The target was the gamma chain of complement component C8: MLPPGTATLLTLLLAAGSLGQKPQRPRRPASPISTIQPKANFDAQQFAGTWLLVAVGSACRFLQEQGHRAEATTLHVAPQGTAMAVSTFRKLDGICWQVRQLYGDTGVLGRFLLQARDARGAVHVVVAETDYQSFAVLYLERAGQLSVKLYARSLPVSDSVLSGFEQRVQEAHLTEDQIFYFPKYGFCEAADQFHVLDEVRR

The starting binder was a nanobody of 117 residues: EVQLVESGGGLVQPGGSLRLSCVGSGRTDRIYRTGWYRQAPGQEPEFLARIYRRGITLYADSVKGRFTISRDLAKSTVYLQMDYLKPEDTAVYYCNAQLKGYSEKAWGQGTQVTVSS

Predicted starting complex, target first:
Amino acid sequence: MLPPGTATLLTLLLAAGSLGQKPQRPRRPASPISTIQPKANFDAQQFAGTWLLVAVGSACRFLQEQGHRAEATTLHVAPQGTAMAVSTFRKLDGICWQVRQLYGDTGVLGRFLLQARDARGAVHVVVAETDYQSFAVLYLERAGQLSVKLYARSLPVSDSVLSGFEQRVQEAHLTEDQIFYFPKYGFCEAADQFHVLDEVRR
Amino acid sequence: EVQLVESGGGLVQPGGSLRLSCVGSGRTDRIYRTGWYRQAPGQEPEFLARIYRRGITLYADSVKGRFTISRDLAKSTVYLQMDYLKPEDTAVYYCNAQLKGYSEKAWGQGTQVTVSS
């Protein structure tokens, strides 16, 4: 006789496990990010430097549950050949952490691939809209889930930029409760060697 | 800048109803969302309900079906209708607002709700 909790655990495992047995689909639908046009003649040299995260539109469950704990986030972009070396800086418990990533070239200007580090899969990135000097709208997709991010060179951003971002979120079939605004204070741009996570594959 | 004032709290018997109001002034045209929270002494604030600029509403499971958030845009007022009140609903009730583009929230001063026989 199994313990009472065993039946509940087995039920949960069967639900997850049945999805591990890949169902037959007649045809894989086009990736949502494939319909997003990159910035015309995207110029990585002009895009380089520091960007401040303003807002994210996402259905991500973590953000819906933990978005109140969102921290000021800095993005640093350095072109690297046809790729971009991208660092994200964020404080965790008062300590600045750096996550280093490589936005790999796809052969299409403004479209990048962040290689899969684990079973979560690759991230597709499109720099869709930017004037290089004040704002940028990026689309990201992992496993068919599309997200939209608004970055700025400085704060605050104009009302027109915010409205444009909200329009892009709506066009991405995200709802107003899926928009998360990030803090405008508490940025950091340097982490010591003990607080660097390298997500670039060897 | 936005200022918020709550009203409508008071003493009510179990099973009764109250309607709280949250009146905004200042840059109310910039409000992205308005929410209601409550806090009993010695406890962390508890989320109750939230209404977004375009009318989407969200409720905490603990009050779903008993509390209803609504608004009157012409009066810059957000309401919390509270029905079937229980002694455990006793707390100070706060509204807050978040402006578009900002993570920070403006809070009201709170209104006391006491449910007892």

The site on the target combined a helical stretch, from Asp159 to Gln170, with a run of loop and strand from Glu176 to Tyr185. All three of the nanobody's binding loops, the CDRs, reached it. Residues are numbered sequentially along each chain, without an antibody scheme. Every structure and every effect on binding was computed, not measured. Each round introduced one or more mutations into the template, meaning the best design so far, and was judged against it.

Round 1 made Arg30Glu in CDR1, which was predicted to impair binding. The arginine had formed a salt bridge with the target's Asp159, whereas the glutamate found no lasting partner. Reversing the charge probably turned an attraction into a repulsion.

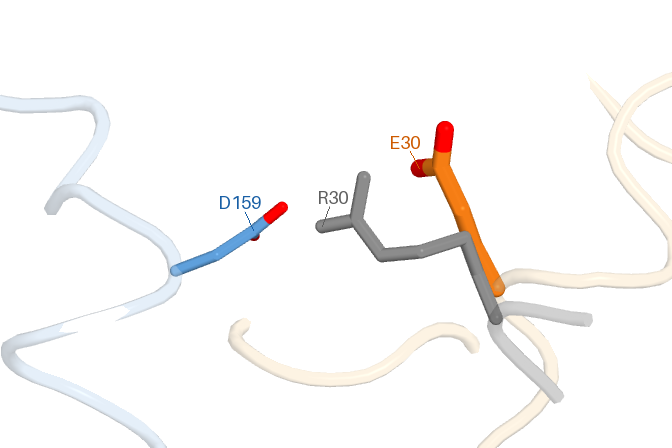
Arg30Glu beside Asp159, with the old side chain in gray, the new one in orange and target residues in blue. These views use one predicted model apiece and draw its polar contacts as dashes; the text counts only contacts that most of the models share.

In round 2, Ser103Asn in CDR3 left predicted binding about the same. Both small polar side chains rested against the target's Phe182 and Pro183, and the amide added no new interaction.

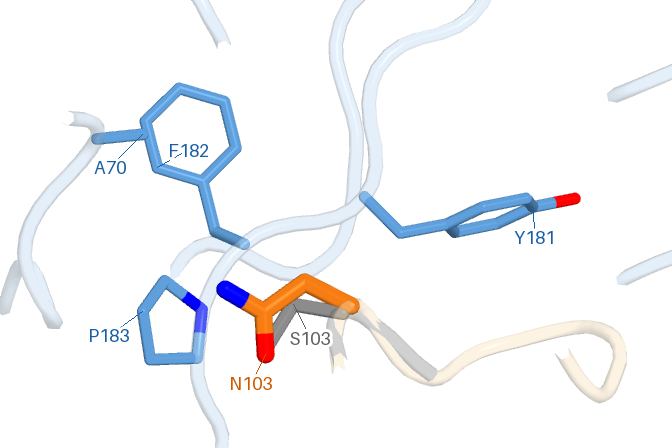
Ser103Asn with the target's Ala70, Tyr181, Phe182 and Pro183.

With Gly101Ile, in round 3, the nanobody was predicted to bind far worse. This CDR3 glycine had only grazed the target's Leu162 and Tyr181, yet the mutant could not be placed reliably on the target. A branched side chain may have lacked room, or the loop may have needed a backbone shape that glycine adopts easily.

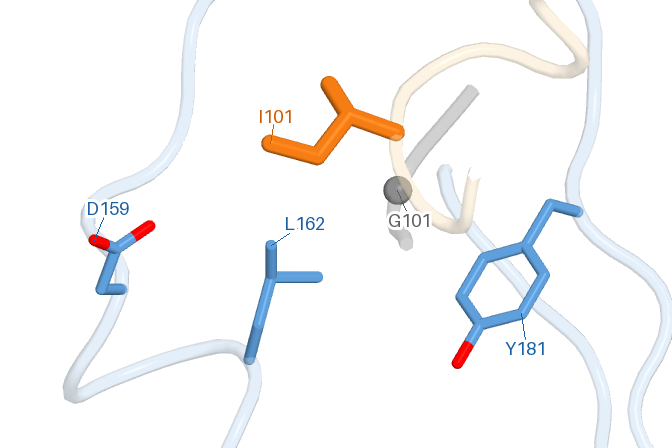
Gly101Ile with the target's Asp159, Leu162 and Tyr181.

Round 4 combined Arg54His+Gly101Ile+Tyr102Thr+Ser103Met and was predicted to impair binding severely. In CDR2, Arg54 had hydrogen-bonded to the target's Gln170 and, through its backbone, to Glu176. In CDR3, Tyr102 had lain against the target's Lys184, and Ser103 against Phe182 and Pro183. No dependable binding arrangement remained. Gly101Ile had done as much alone, so the round said little about the other mutations.

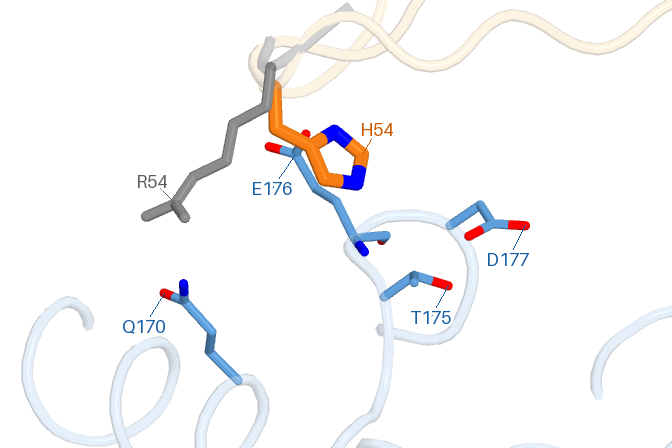
Arg54His, laid onto the earlier design's pose, with the target's Gln170, Thr175, Glu176 and Asp177.

Tyr52Ser, the CDR2 mutation of round 5, was predicted to bind worse. The tyrosine had covered the target's Glu176 and Asp177, and with serine the nanobody's position became uncertain. So short a side chain presumably could not replace the ring's broad surface.

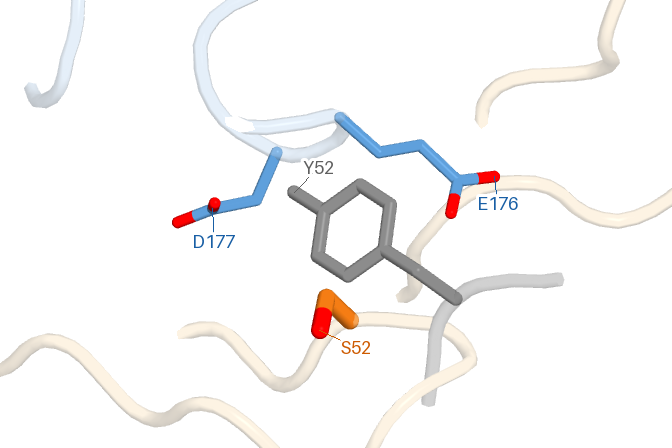
Tyr52Ser with the target's Glu176 and Asp177.

Round 6 tried Ile56Leu, also in CDR2, and was predicted to improve binding. Isoleucine had merely brushed the target's Thr175, Glu176 and Asp177, while leucine settled against Asp177. Moving the branch one carbon farther from the backbone seems to have improved the fit, although the binder's Tyr32 stopped packing against Glu176. This design became the template.

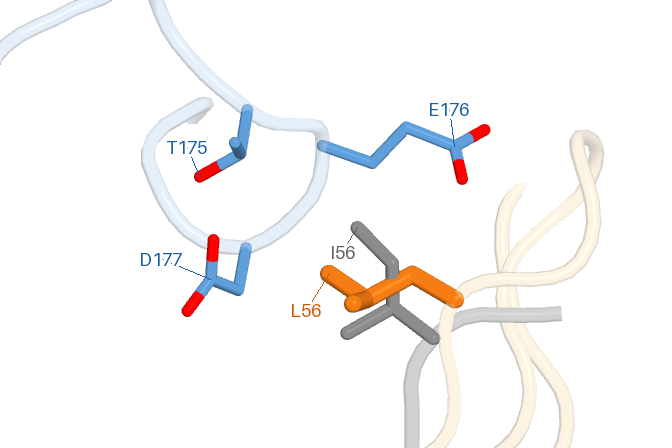
Ile56Leu with the target's Thr175, Glu176 and Asp177.

In round 7, Tyr52Phe was predicted to impair binding. Phenylalanine lay against the target's Glu176 and Asp177 just as tyrosine had, so the contacts did not explain the loss. The hydroxyl may have suited these acidic surroundings better than a bare ring.

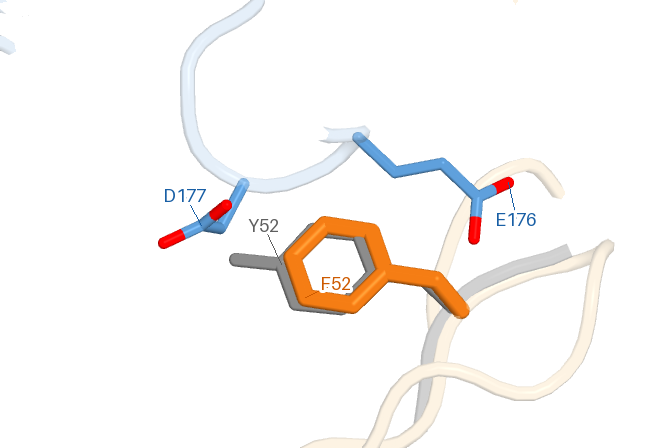
Tyr52Phe with the target's Glu176 and Asp177.

The round 8 design, Tyr32Ile+Arg53Tyr+Leu58Lys+Tyr102Trp, was predicted to bind far worse. Tyr32 in CDR1 had hydrogen-bonded to the backbone of the target's Glu176 and packed against Ile179 and Tyr181. Arg53 in CDR2 had made a salt bridge with the target's Glu166 and a backbone hydrogen bond to Glu176. The binder's Leu58 had only skimmed Asp177, and its Tyr102 had rested on Lys184. The mutant had no convincing docked position, and no single mutation could be blamed.

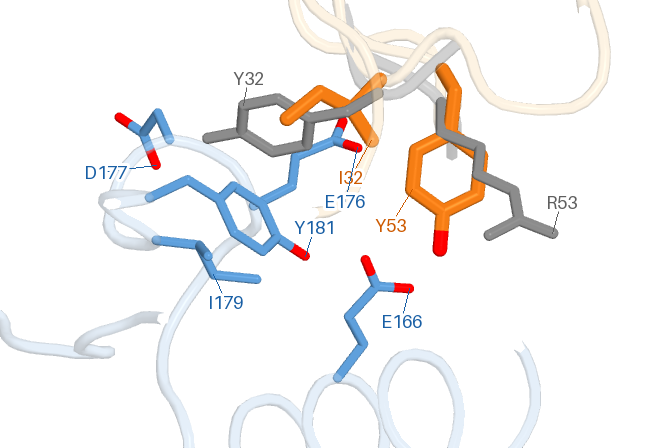
Tyr32Ile+Arg53Tyr with the target's Glu166, Glu176, Asp177, Ile179 and Tyr181.

Round 9 made Tyr32Leu alone, which was predicted to impair binding sharply. Again the complex could not be modelled with confidence. Leucine was hydrophobic enough for the target's Ile179 and Tyr181, but it lacked both the flat ring and the hydroxyl that could reach the Glu176 backbone.

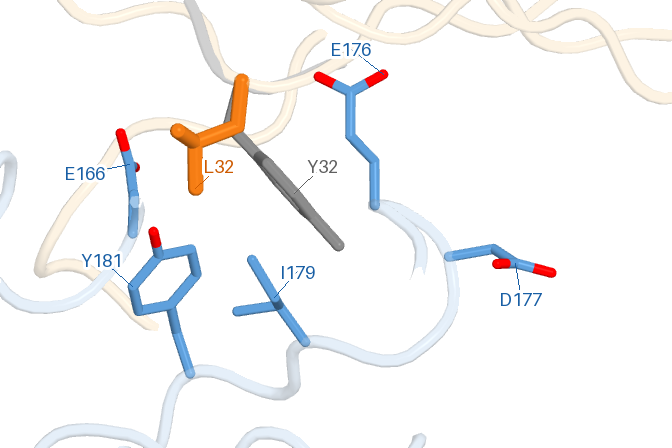
Tyr32Leu, laid onto the earlier design's pose, with the target's Glu166, Glu176, Asp177, Ile179 and Tyr181.

Arg30Tyr, in round 10, was predicted to bind about as well as the template. Tyrosine kept the packing against the target's Asp159 and exchanged the salt bridge for a hydrogen bond. Together with round 1, this suggested that a hydrogen-bond donor was enough here, with or without positive charge. The template kept arginine.

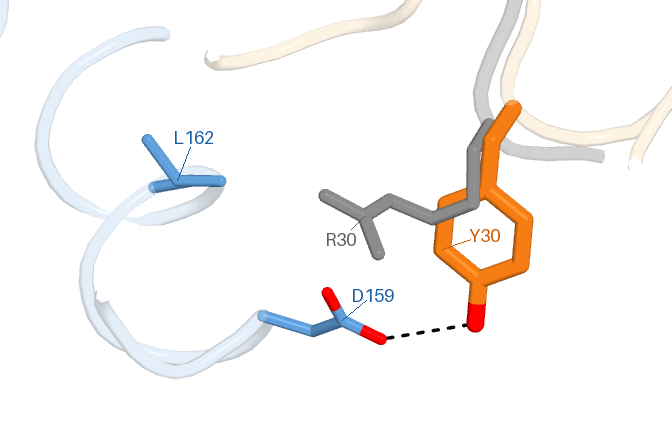
Arg30Tyr with the target's Asp159 and Leu162.

For Tyr32Gly, in round 11, the prediction was much worse binding. Glycine left no side chain to meet the target's Glu176, Ile179 or Tyr181, and the nanobody found no well-defined position.

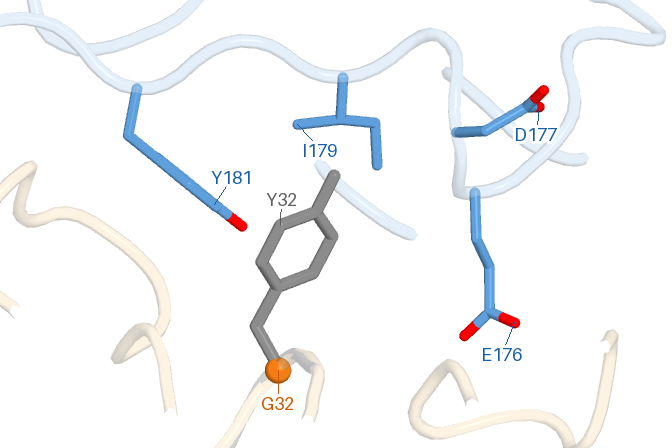
Tyr32Gly, laid onto the earlier design's pose, with the target's Glu176, Asp177, Ile179 and Tyr181.

Round 12 brought Tyr32Lys, predicted to impair binding greatly. Lysine could in principle donate a hydrogen bond to the backbone of the target's Glu176, but no reliable complex emerged. A flexible, charged chain was probably a poor substitute for a rigid ring against Ile179 and Tyr181.

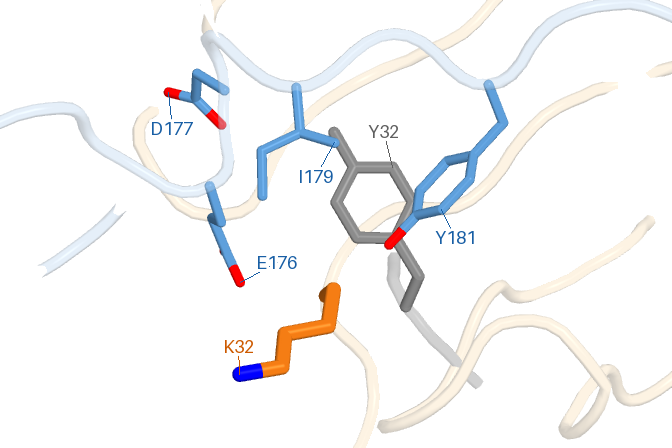
Tyr32Lys with the target's Glu176, Asp177, Ile179 and Tyr181.

In round 13, Tyr52His was predicted to bind far worse. The smaller ring still met the target's Glu176 and Asp177, but the whole nanobody shifted. Its Arg33 gained a salt bridge with Asp177 and hydrogen bonds to the backbone of Asp177 and Ile179. Meanwhile, its Arg30 lost the salt bridge with Asp159, and its Arg54 lost the hydrogen bonds to Gln170 and Glu176. Tyrosine had apparently helped set the binder's orientation.

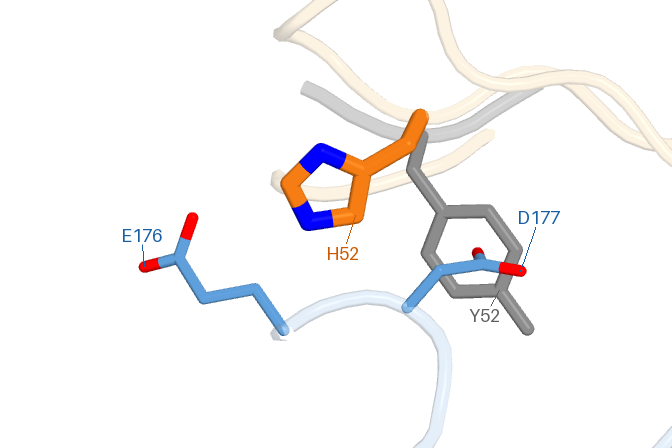
Tyr52His with the target's Glu176 and Asp177, the old binder laid onto the new pose.

Round 14 joined Tyr52Gln+Arg53Lys+Leu58Trp+Ser103Met, and these were predicted to impair binding heavily. Gln52 retained contact only with the target's Asp177, and Lys53 kept neither of arginine's links, to Glu166 and Glu176. The nanobody moved, bringing Trp58 onto the target's Gln64 and Met103 against Gly67 and the stretch from Phe180 to Pro183, with a main-chain hydrogen bond to Phe182. But the binder's Arg30, Tyr32 and Arg54 lost their bonds to Asp159, Glu176 and Gln170, respectively. The new contacts did not appear to make up for the old ones.

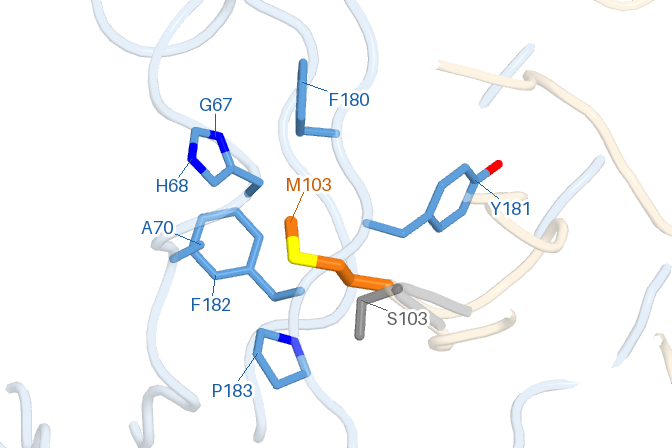
Ser103Met with the target's Gly67, His68, Ala70, Phe180, Tyr181, Phe182 and Pro183.

Round 15 changed CDR3 with Gln98Glu+Leu99Phe+Lys100Arg+Ser103Ala and was predicted to improve binding. Arg100 kept lysine's salt bridge with the target's Glu166, packed against Leu162 and added a hydrogen bond to Ser163, plausibly because its broad guanidinium group could serve several partners. Ala103 stayed against the target's Phe182 and Pro183 and gained a main-chain hydrogen bond to Phe182. Phe99 came into light contact with the target's Tyr181, while Glu98 lost glutamine's touch on it. Elsewhere, the binder's Glu104 formed a salt bridge with Lys184, and the backbone of its Leu56 bonded to Glu176. The credit could not be assigned to any one mutation, and all four entered the template.

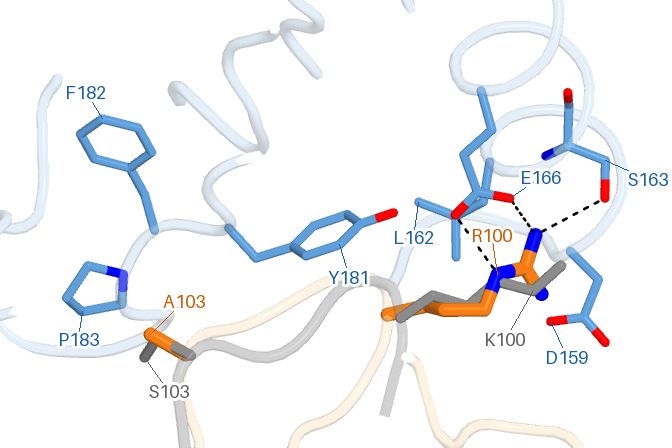
Lys100Arg+Ser103Ala with the target's Asp159, Leu162, Ser163, Glu166, Tyr181, Phe182 and Pro183.

Round 16 repeated Tyr52Ser on this template, and it was predicted to bind worse. Serine touched and hydrogen-bonded to the target's Glu176 but no longer reached Asp177. The binder's Arg33 and Arg50 picked up hydrogen bonds to the target's backbone, while its Arg54 let go of Gln170 and its Leu56 of Glu176. As with phenylalanine, offering only part of tyrosine's chemistry seemed insufficient.

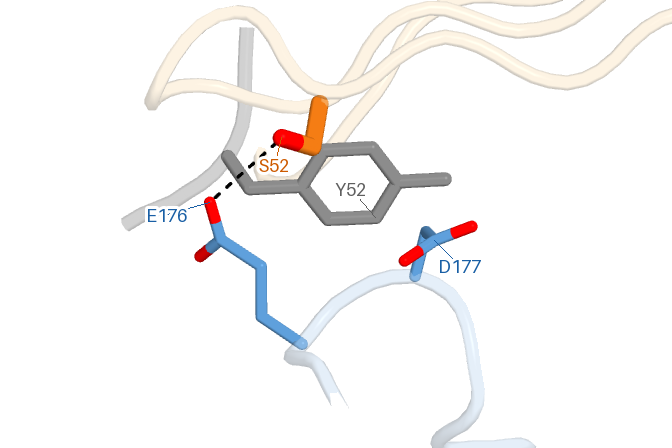
Tyr52Ser with the target's Glu176 and Asp177.

In round 17, the reversion Glu98Gln was predicted to improve binding, and it was carried forward. Glutamine regained its faint contact with the target's Tyr181. The larger change was at the binder's Glu104, which gave up its salt bridge with Lys184, packed against Pro183 and hydrogen-bonded to the backbone of Lys184 and Tyr185. The binder's Leu56 lost its packing on Glu176. Removing the charge may have let CDR3 settle differently, and the result implied that the gain in round 15 had come from among the other three mutations.

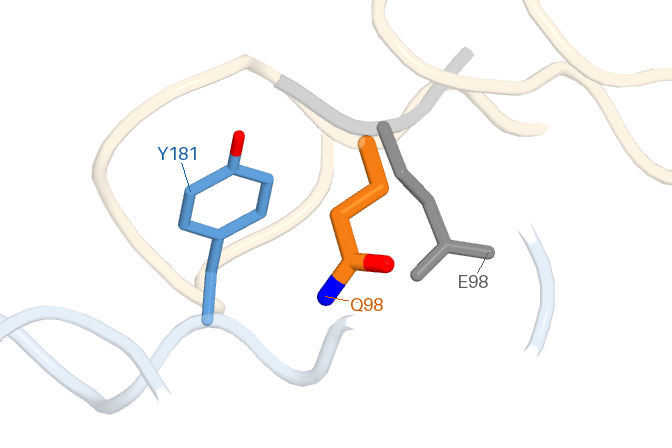
Glu98Gln with the target's Tyr181.

That design was the best overall. It differed from the start by Ile56Leu+Leu99Phe+Lys100Arg+Ser103Ala, had a confidently modelled interface and was predicted to bind far better.

Its sequence was: EVQLVESGGGLVQPGGSLRLSCVGSGRTDRIYRTGWYRQAPGQEPEFLARIYRRGLTLYADSVKGRFTISRDLAKSTVYLQMDYLKPEDTAVYYCNAQFRGYAEKAWGQGTQVTVSS

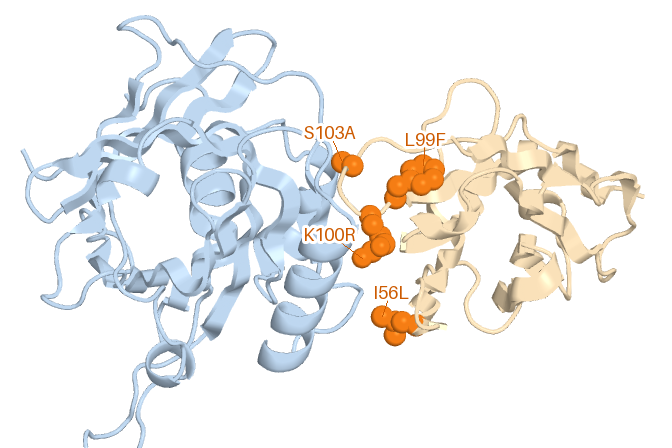
The whole final complex, with the target in pale blue, the binder in pale orange and the side chains that differ from the start as orange spheres.

Taken together, the predictions favored a binder that gripped the target's segment from Glu176 to Tyr181 with two tyrosines. Tyr32 supplied a ring for Ile179 and Tyr181 and a hydrogen bond to the Glu176 backbone, while Tyr52 covered Glu176 and Asp177, supported by leucine at 56. Every replacement tried at either tyrosine was predicted to bind worse.

Along the target's helix, the predictions favored long hydrogen-bond donors on the binder: arginine or tyrosine at 30 for Asp159, arginine at 100 for Ser163 and Glu166, and arginine at 54 for Gln170. The evidence for the last two, as for Arg53, Phe99 and Ala103, came from contacts and combined mutations. In CDR3, the favored design kept glycine at 101 and used Tyr102, a small residue at 103 and Glu104 to follow the target from Phe182 to Tyr185, partly through its backbone. The predictions argued against negative charge at binder positions 30 and 98, against bulk such as isoleucine at 101, and against mutations that won new contacts by shifting the nanobody away from these anchors.